Client: A phenylalanine lies at the heart of this site, on a helix of a trigger factor C-terminal domain-containing protein from the Parcubacteria group. How should an antibody Fv engage it?

The target sequence is: MSQKEVIQQFVDELIKQASLDDLPGELLDEQKKNLLAEVERRLGLAVARHLEGEDLDELSRLLETEDIETETLLEFFRSKVANFDELVKETLTKFATEFLQSFPAEIKV

The starting Fv is: VH: EVQLQQSGVELVRAGSSVKMSCKASGYTFTLFYMNWVKQRPGQGLEWIGYNYPRNGNTAYNEKFKGKTTLTVDKSSSTAYMQLRSLTSEDSAVYFCARQFPIPVLGGFDYWGQGTTLTVSS VL: DIQMTQIPSSLSASLGDRVSISCRASQDIDDRLNWYQQKPDGTIKLLIYFADKLQSGVPSRFSGSGSGTDYSLTISNLEQEDIATYFCQQLYSDTSTFGGGTKLEIK

A model of the two together, with the target as the first chain:
Amino acid sequence: MSQKEVIQQFVDELIKQASLDDLPGELLDEQKKNLLAEVERRLGLAVARHLEGEDLDELSRLLETEDIETETLLEFFRSKVANFDELVKETLTKFATEFLQSFPAEIKV
Amino acid sequence: EVQLQQSGVELVRAGSSVKMSCKASGYTFTLFYMNWVKQRPGQGLEWIGYNYPRNGNTAYNEKFKGKTTLTVDKSSSTAYMQLRSLTSEDSAVYFCARQFPIPVLGGFDYWGQGTTLTVSS
Amino acid sequence: DIQMTQIPSSLSASLGDRVSISCRASQDIDDRLNWYQQKPDGTIKLLIYFADKLQSGVPSRFSGSGSGTDYSLTISNLEQEDIATYFCQQLYSDTSTFGGGTKLEIK
Repeated sequence: MSQKEVIQQFVDELIKQASLDDLPGELLDEQKKNLLAEVERRLGLAVARHLEGEDLDELSRLLETEDIETETLLEFFRSKVANFDELVKETLTKFATEFLQSFPAEIKV
Repeated sequence: EVQLQQSGVELVRAGSSVKMSCKASGYTFTLFYMNWVKQRPGQGLEWIGYNYPRNGNTAYNEKFKGKTTLTVDKSSSTAYMQLRSLTSEDSAVYFCARQFPIPVLGGFDYWGQGTTLTVSS
Repeated sequence: DIQMTQIPSSLSASLGDRVSISCRASQDIDDRLNWYQQKPDGTIKLLIYFADKLQSGVPSRFSGSGSGTDYSLTISNLEQEDIATYFCQQLYSDTSTFGGGTKLEIK
């Protein structure tokens, strides 16, 4: 399973866990986009700790690109971090923990 | 360090009830499912159900509905499983196991040591 | 319920060998397949989650593969400590189910 597929699966599962999967199609799509963008931002920040000079400049340009493809961003991240799979897992676990703590347990109908 | 410490060996007579415990430490108890798993002697593993301490939700394997009640005490970070109307079929080792709610990030990553239940006639 | 068929039920191999254990689901489980090790003393630990993800602290000689209905656990360079019973688990449906187990012995 590719890293893009892992991240997409994570977003879908997080939405389900937060009881947001019954939203109307447009709202659901918007939530998926927002979660994906936040994951990408958090991964970018985690990767940035390992970068200097030209690589930091390139990361900044990628993060400022409005319609950057997720795969392009992930390929850059993977090229710069020796243990990127572990970095992804740590980042997603922290995000999910924070996200689920911020939602009331009673959102379910 | 994550630990799940289960209550001790149970020897009970048929027809009675038993309640066993699983005390969690080393992590935020409310953020993980607590699962229960049955293993009869020399046999495989059978999922019983889980409780989600965050909201009190439970899920049961249909086979165990009516046989089991799963509860938690958030203040002591302890999960409980009660088995009722015991028969010899209930003689087994019972495990608790935690699970992060997002399947792509893990499975049952920490297990208790097991509680052995023997049901006598 | 989703049936998990695990083959072989028992396996005997030598130190240093490469062995594989098969797990087949009765329907597509979309990679929601975990592998567990149960040592002779009864203790259980997670080895592999989501078909091919290695759990932290598990030696890299363990690997998972497969998709859809067919999954495998491979143990390379078999060591004495690998004497155990191995179980697959699907975590796709509301009712999780386990394979029947594979008992591994070192001759």

Consultant: That is target F10, numbering sequentially along each chain. CDR-H3 covers it with VH I102, V104 and L105, and also reaches nearby target E13 and Q17. All structures and outcomes here are computed predictions about the interface, not measurements.

Client: What does VH Y52->E + R54->K + F100->Y + L105->E do?

Consultant: It brings a large predicted loss, with no reliable pose. In CDR-H2, Y52 only grazes the target, while R54 hydrogen-bonds to the backbone of target L100 and F103. In CDR-H3, F100 rests on target A96, and L105 on target F10, L92 and T93. Burying a charge at 105 is plausibly costly, but no swap is isolated.

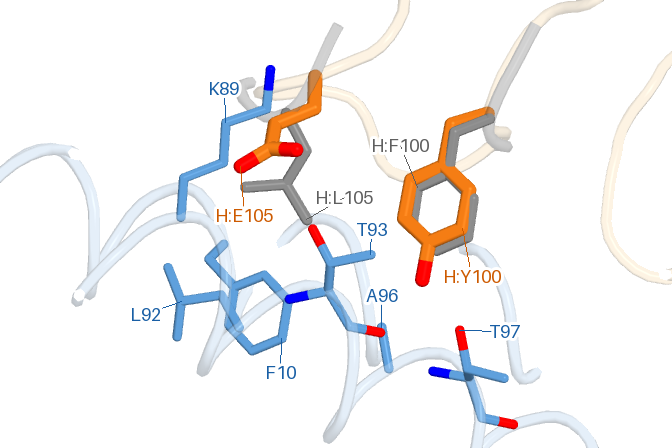
VH L105->E + F100->Y laid onto the earlier pose near target F10, L92 and A96, with old side chains gray, new ones orange and target residues blue. Each close-up shows one of several predicted models, with close polar atoms joined by dashes; only those that persist from model to model count as bonds in the text.

Client: And VH P103->T, in CDR-H3?

Consultant: Predicted affinity increases greatly. Proline merely leans on target E13; threonine keeps that contact and hydrogen-bonds to it through both backbone and side chain. The likely reason is that it offers an amide hydrogen and a hydroxyl, which proline lacks. This becomes the best design so far.

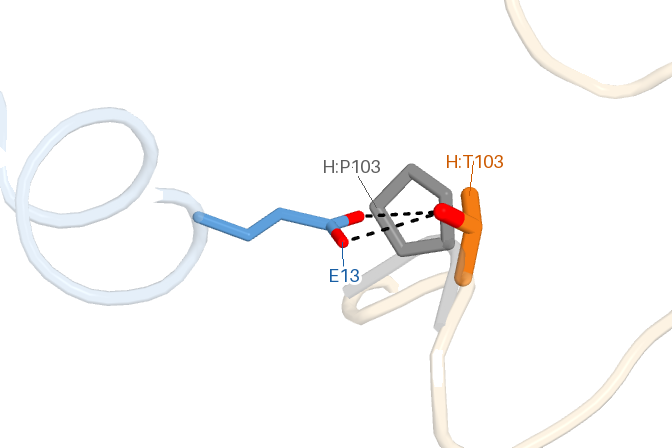
VH P103->T beside target E13.

Client: What about VH P101->Q + T103->Y + V104->K + VL S56->Y?

Consultant: Predicted binding is sharply reduced, and no trustworthy pose emerges. The VH swaps alter proline's contact with target Q17, threonine's bonds to E13 and valine's fit against Q9 and F10. VL S56, in CDR-L2, only brushes target E86. Lysine seems ill suited beside F10, though the cause is unresolved.

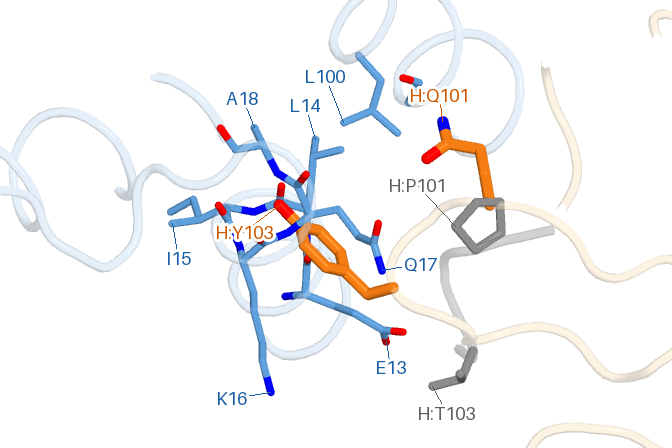
VH T103->Y + P101->Q laid onto the earlier pose near target E13 and Q17.

Client: How does VH L31->N + VL K53->R fare?

Consultant: It is expected to hurt badly, leaving the pose uncertain. VH L31, in CDR-H1, lies against target T97 and Q101, and asparagine offers less nonpolar surface. VL K53, in CDR-L2, touches target D85 but sits near the like-charged R78, a repulsion arginine would not remove. Either swap could be responsible.

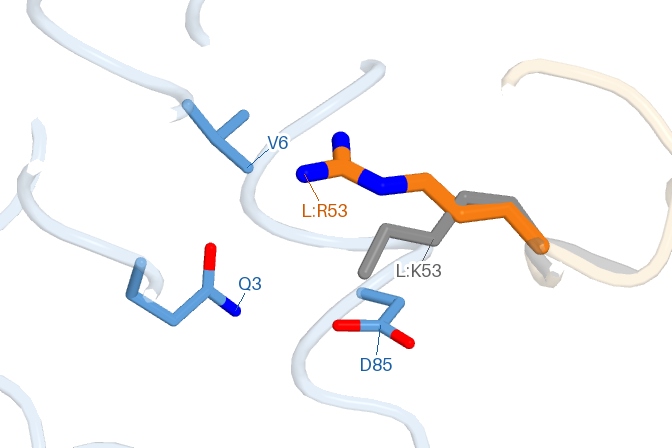
VL K53->R laid onto the earlier pose near target Q3, V6 and D85.

Client: And VH T103->R + G106->N + VL R32->Y + Q55->E?

Consultant: That gives a predicted gain. In CDR-L2, VL E55 turns a hydrogen bond with target K89 into a salt bridge. In CDR-L1, VL Y32 gives up arginine's salt bridge to target E13, but hydrogen-bonds to and lies against both Q9 and E13. VH R103 retains only the backbone bond to E13, and VH N106 newly skims K89. The charge pairing may help, but credit belongs to the set, and all four carry forward.

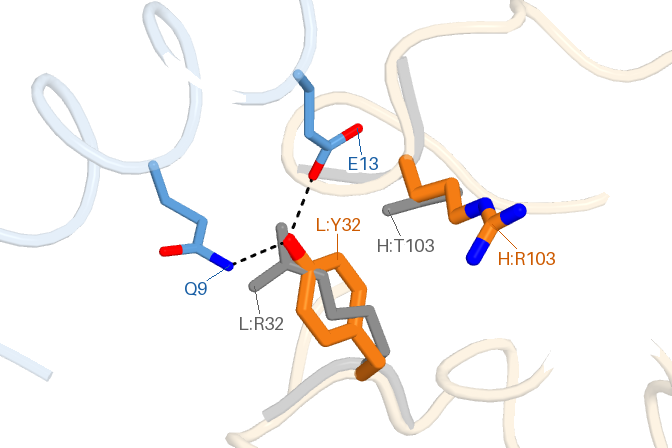
VL R32->Y + VH T103->R beside target Q9 and E13.

Client: What happens with VH R54->Y + R103->V + VL Y32->K + K53->Y?

Consultant: Predicted affinity drops steeply, and the pose shifts. VH 54 trades its bond to the target L100 backbone for one to Q101. VH V103 touches target E13 without bonding, and VL K32 makes no lasting contact. VL 53 exchanges a salt bridge with target D85 for contacts at M1 and Q9. The new contacts apparently cannot replace the old polar anchors.

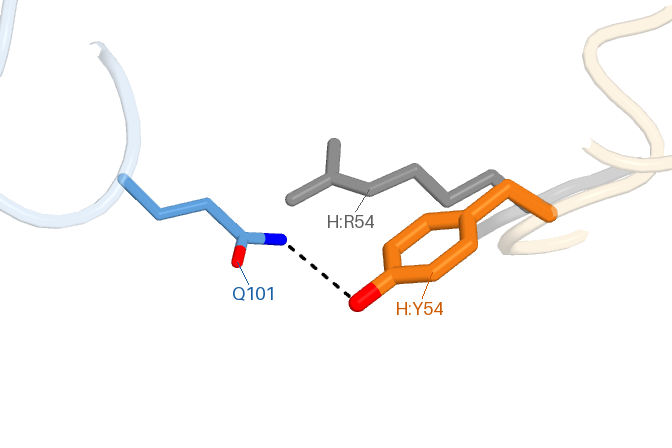
VH R54->Y near target Q101, with the old binder laid onto the new pose.

Client: And VH Y33->N + I102->M + VL D30->L + F50->M?

Consultant: The set is predicted to impair binding severely. VH 33, in CDR-H1, loses its hydrogen bond to target Q17, probably because asparagine is too short. VH M102 keeps isoleucine's partners, target F10, E13, L14 and Q17. VL M50, in CDR-L2, holds target M1 but loses V6, while VL 30, in CDR-L1, stays marginal. VH V104 also loses its backbone bond to E13.

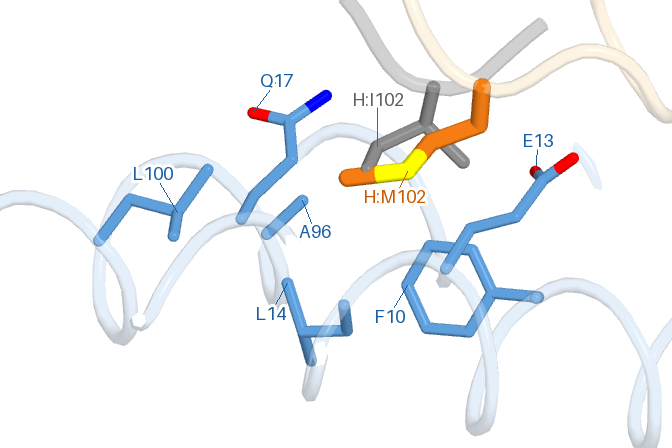
VH I102->M among target F10, E13, L14 and Q17.

Client: How about VH G56->S + P101->Q + L105->W + VL Y32->N?

Consultant: This is a large predicted loss, with a displaced pose. VH W105 leaves target F10 and T93 for V6, V88 and K89, keeping L92, which suggests it is too bulky for leucine's place. VL N32 loses target Q9 and E13, and VH 56, in CDR-H2, loses a faint touch on target K108. VH Q101 gains a hydrogen bond to target Q17, but VH Y33 loses its own.

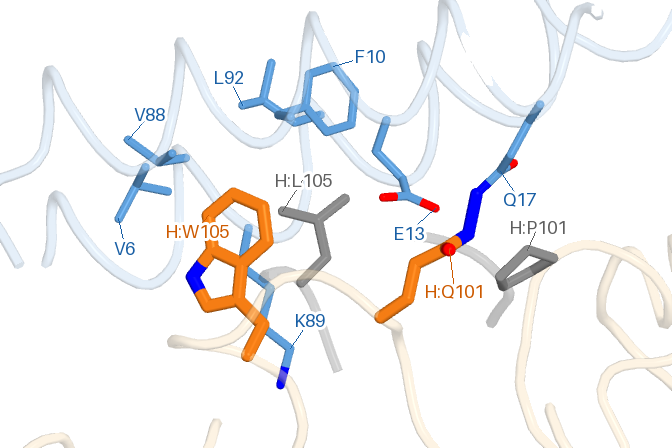
VH L105->W + P101->Q near target F10, Q17, K89 and L92.

Client: What does VH L105->F do alone?

Consultant: Predicted binding is reduced. The ring keeps target F10, L92 and T93 and adds K89, but VH Y33, R54 and I102 lose contacts with target Q17, L100 and L14, respectively. Despite new contacts elsewhere, the extra bulk seems to unsettle the fit.

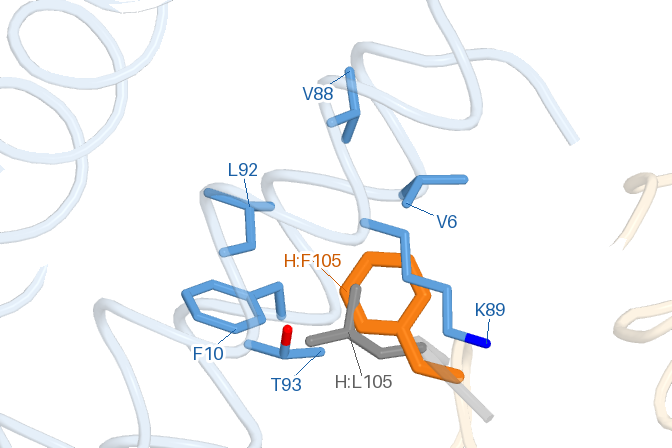
VH L105->F among target F10, K89, L92 and T93.

Client: And VL D31->K, in CDR-L1?

Consultant: It is expected to hurt. Aspartate hydrogen-bonds to the backbone of target M1, whereas lysine only grazes S2, and VL F50 also loses M1. A short acceptor probably suits the start of the target chain better than a long, positive side chain.

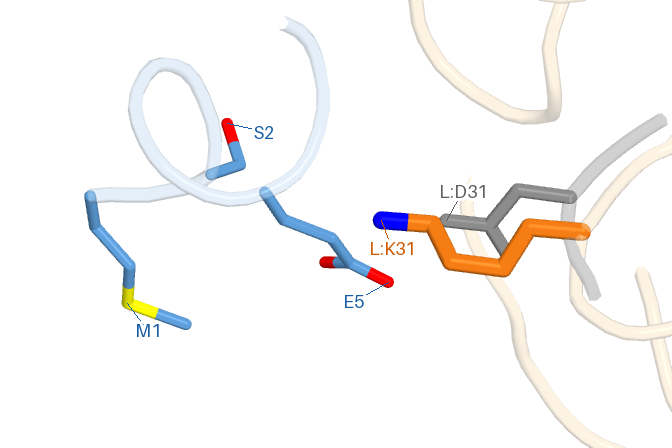
VL D31->K near target M1, S2 and E5.

Client: What about VH Y33->N + N55->T + F100->M + VL F50->Y?

Consultant: Predicted affinity decreases markedly. VH N33 again lacks the bond to target Q17, and VH M100 keeps target T93 but loses A96. VH 55, in CDR-H2, remains peripheral, and VL Y50 preserves contact with target M1 and V6. Removing the two VH rings is the likelier cause, though that is an inference.

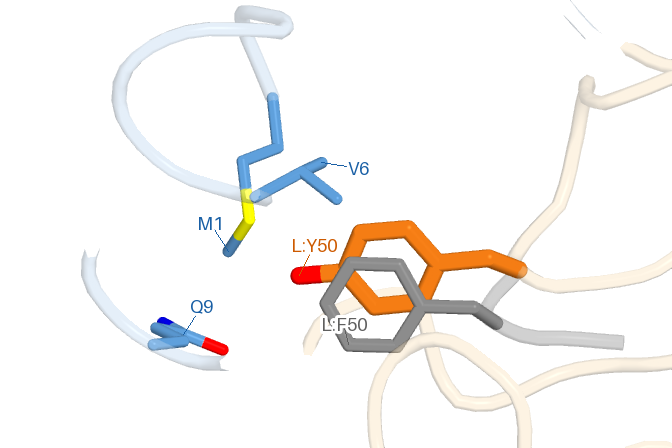
VL F50->Y beside target M1, V6 and Q9.

Client: And VH T58->V + I102->L + VL F50->Y + S56->Q?

Consultant: The result is a predicted loss. VH L102 and VL Y50 keep their predecessors' partners, VH 58 in CDR-H2 stays off the target, and VL Q56 only brushes target E86 and E90. These contacts explain little, although elsewhere VH L105 slips from target T93 and VL K53 loses close contact with D85.

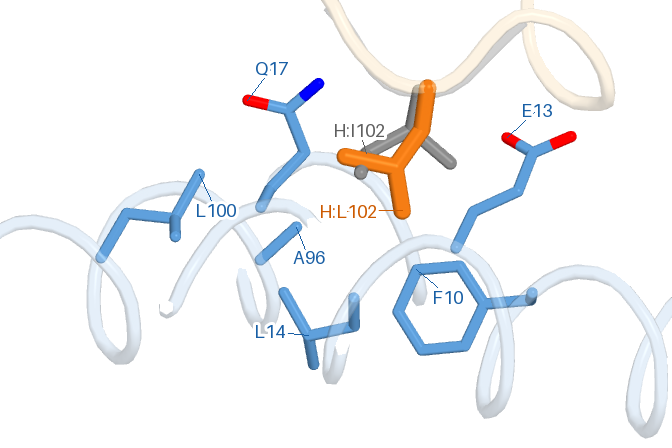
VH I102->L among target F10, E13, L14 and Q17.

Client: How does VH N55->G + F100->Y + V104->I + VL Y49->V come out?

Consultant: It is predicted to impair binding. VH Y100 adds hydrogen bonds to target T93 and T97, VH I104 spreads onto target V6, Q9 and E13, and VH 55 stays marginal. However, the framework residue VL 49 no longer reaches target K89. Losing tyrosine's support for that lysine may outweigh the additions.

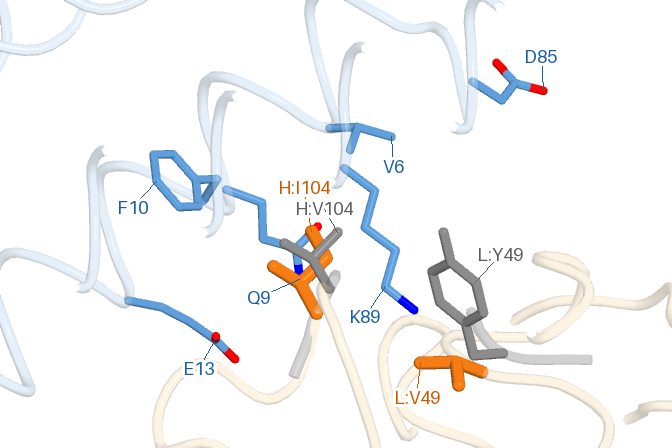
VH V104->I + VL Y49->V near target V6, F10, E13 and K89.

Client: And VH F100->L + VL Y49->H?

Consultant: Predicted binding is greatly reduced. VL H49 still meets target K89, but VH L100 loses target A96, as methionine did, and neighboring VH I102 and L105 lose target Q17 and T93. An aromatic ring at VH 100 may brace the loop, though the histidine could share the blame.

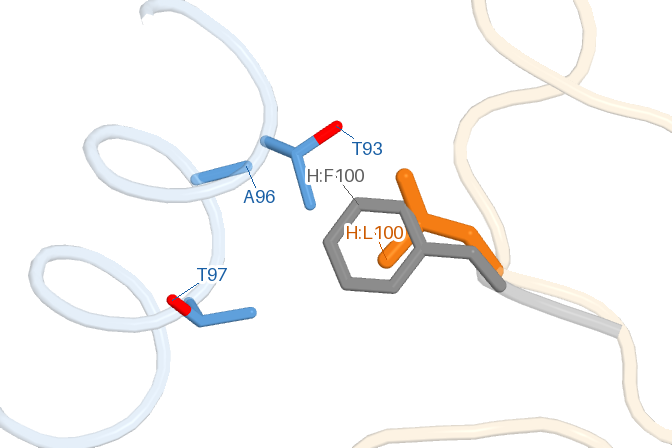
VH F100->L near target T93, A96 and T97.

Client: What about VH P101->V + VL F50->L?

Consultant: Predicted binding is improved, and both swaps carry forward. VH V101 keeps proline's contact with target Q17 and adds a backbone hydrogen bond to it. VL L50 holds target M1 but releases V6. VH Y52 also bonds to Q17 and VH L31 settles on target T97 and L100, though both changes appear in poorer candidates too. Replacing proline may help, but neither swap is tested alone.

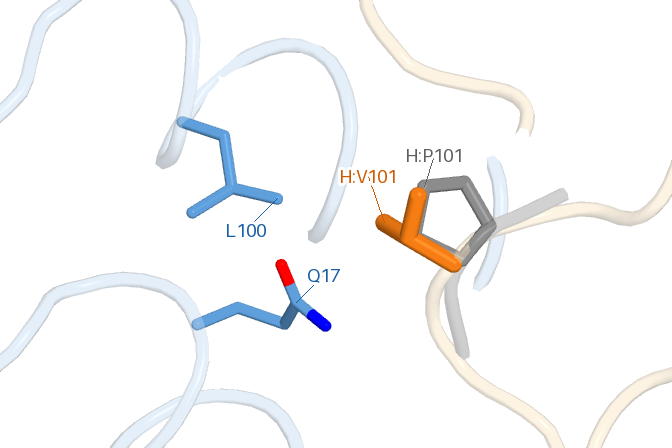
VH P101->V beside target Q17 and L100.

Client: And VL E55->Y?

Consultant: That causes a large predicted loss, with no dependable pose. Glutamate forms a salt bridge with target K89, which tyrosine cannot. Since neutral glutamine also works here in earlier designs, the ring's bulk may matter alongside the missing charge.

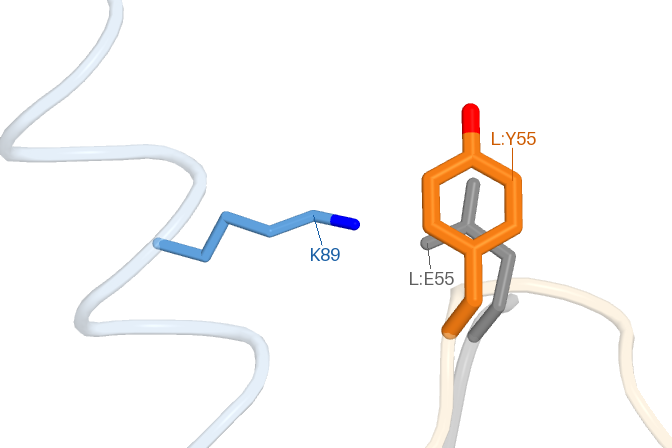
VL E55->Y laid onto the earlier pose beside target K89.

Client: Which design is best overall?

Consultant: The one carrying VH P101->V + P103->R + G106->N + VL R32->Y + F50->L + Q55->E. It shows a large predicted gain over the start, with a confidently modelled interface.

Its sequence is: VH: EVQLQQSGVELVRAGSSVKMSCKASGYTFTLFYMNWVKQRPGQGLEWIGYNYPRNGNTAYNEKFKGKTTLTVDKSSSTAYMQLRSLTSEDSAVYFCARQFVIRVLNGFDYWGQGTTLTVSS VL: DIQMTQIPSSLSASLGDRVSISCRASQDIDDYLNWYQQKPDGTIKLLIYLADKLESGVPSRFSGSGSGTDYSLTISNLEQEDIATYFCQQLYSDTSTFGGGTKLEIK

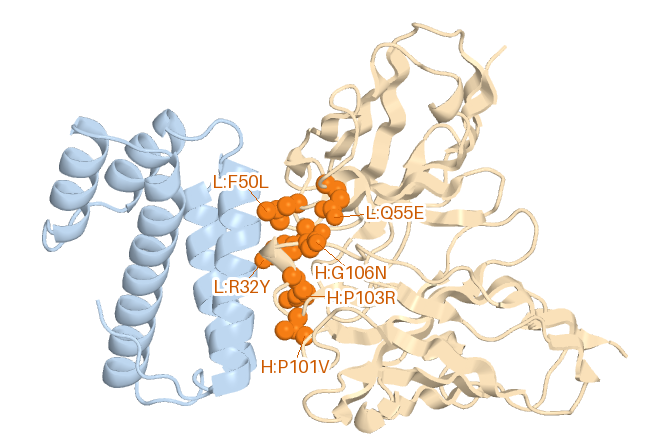
The whole final complex, with the target pale blue, the binder pale orange and side chains that differ from the start as orange spheres.

Client: So what does this target want from a binder?

Consultant: The predictions favor moderately sized, branched nonpolar side chains around target F10, namely VH I102, V104 and L105, with aromatic VH F100 against target T93 and A96. They favor hydrogen bonds to target E13 from the CDR-H3 backbone and VL Y32, and to target Q17 from VH Y33, Y52 and the V101 backbone. At the edges, they favor VH R54 bonding to the target L100 backbone, VL D31 at target M1, VL K53 at D85, and VL E55 with Y49 at K89.

Single swaps argue against proline at VH 103, phenylalanine at VH 105, lysine at VL 31 and tyrosine at VL 55. Less certainly, combined swaps argue against placing charges beside target F10 or removing the rings at VH 33, VH 100 and VL 49.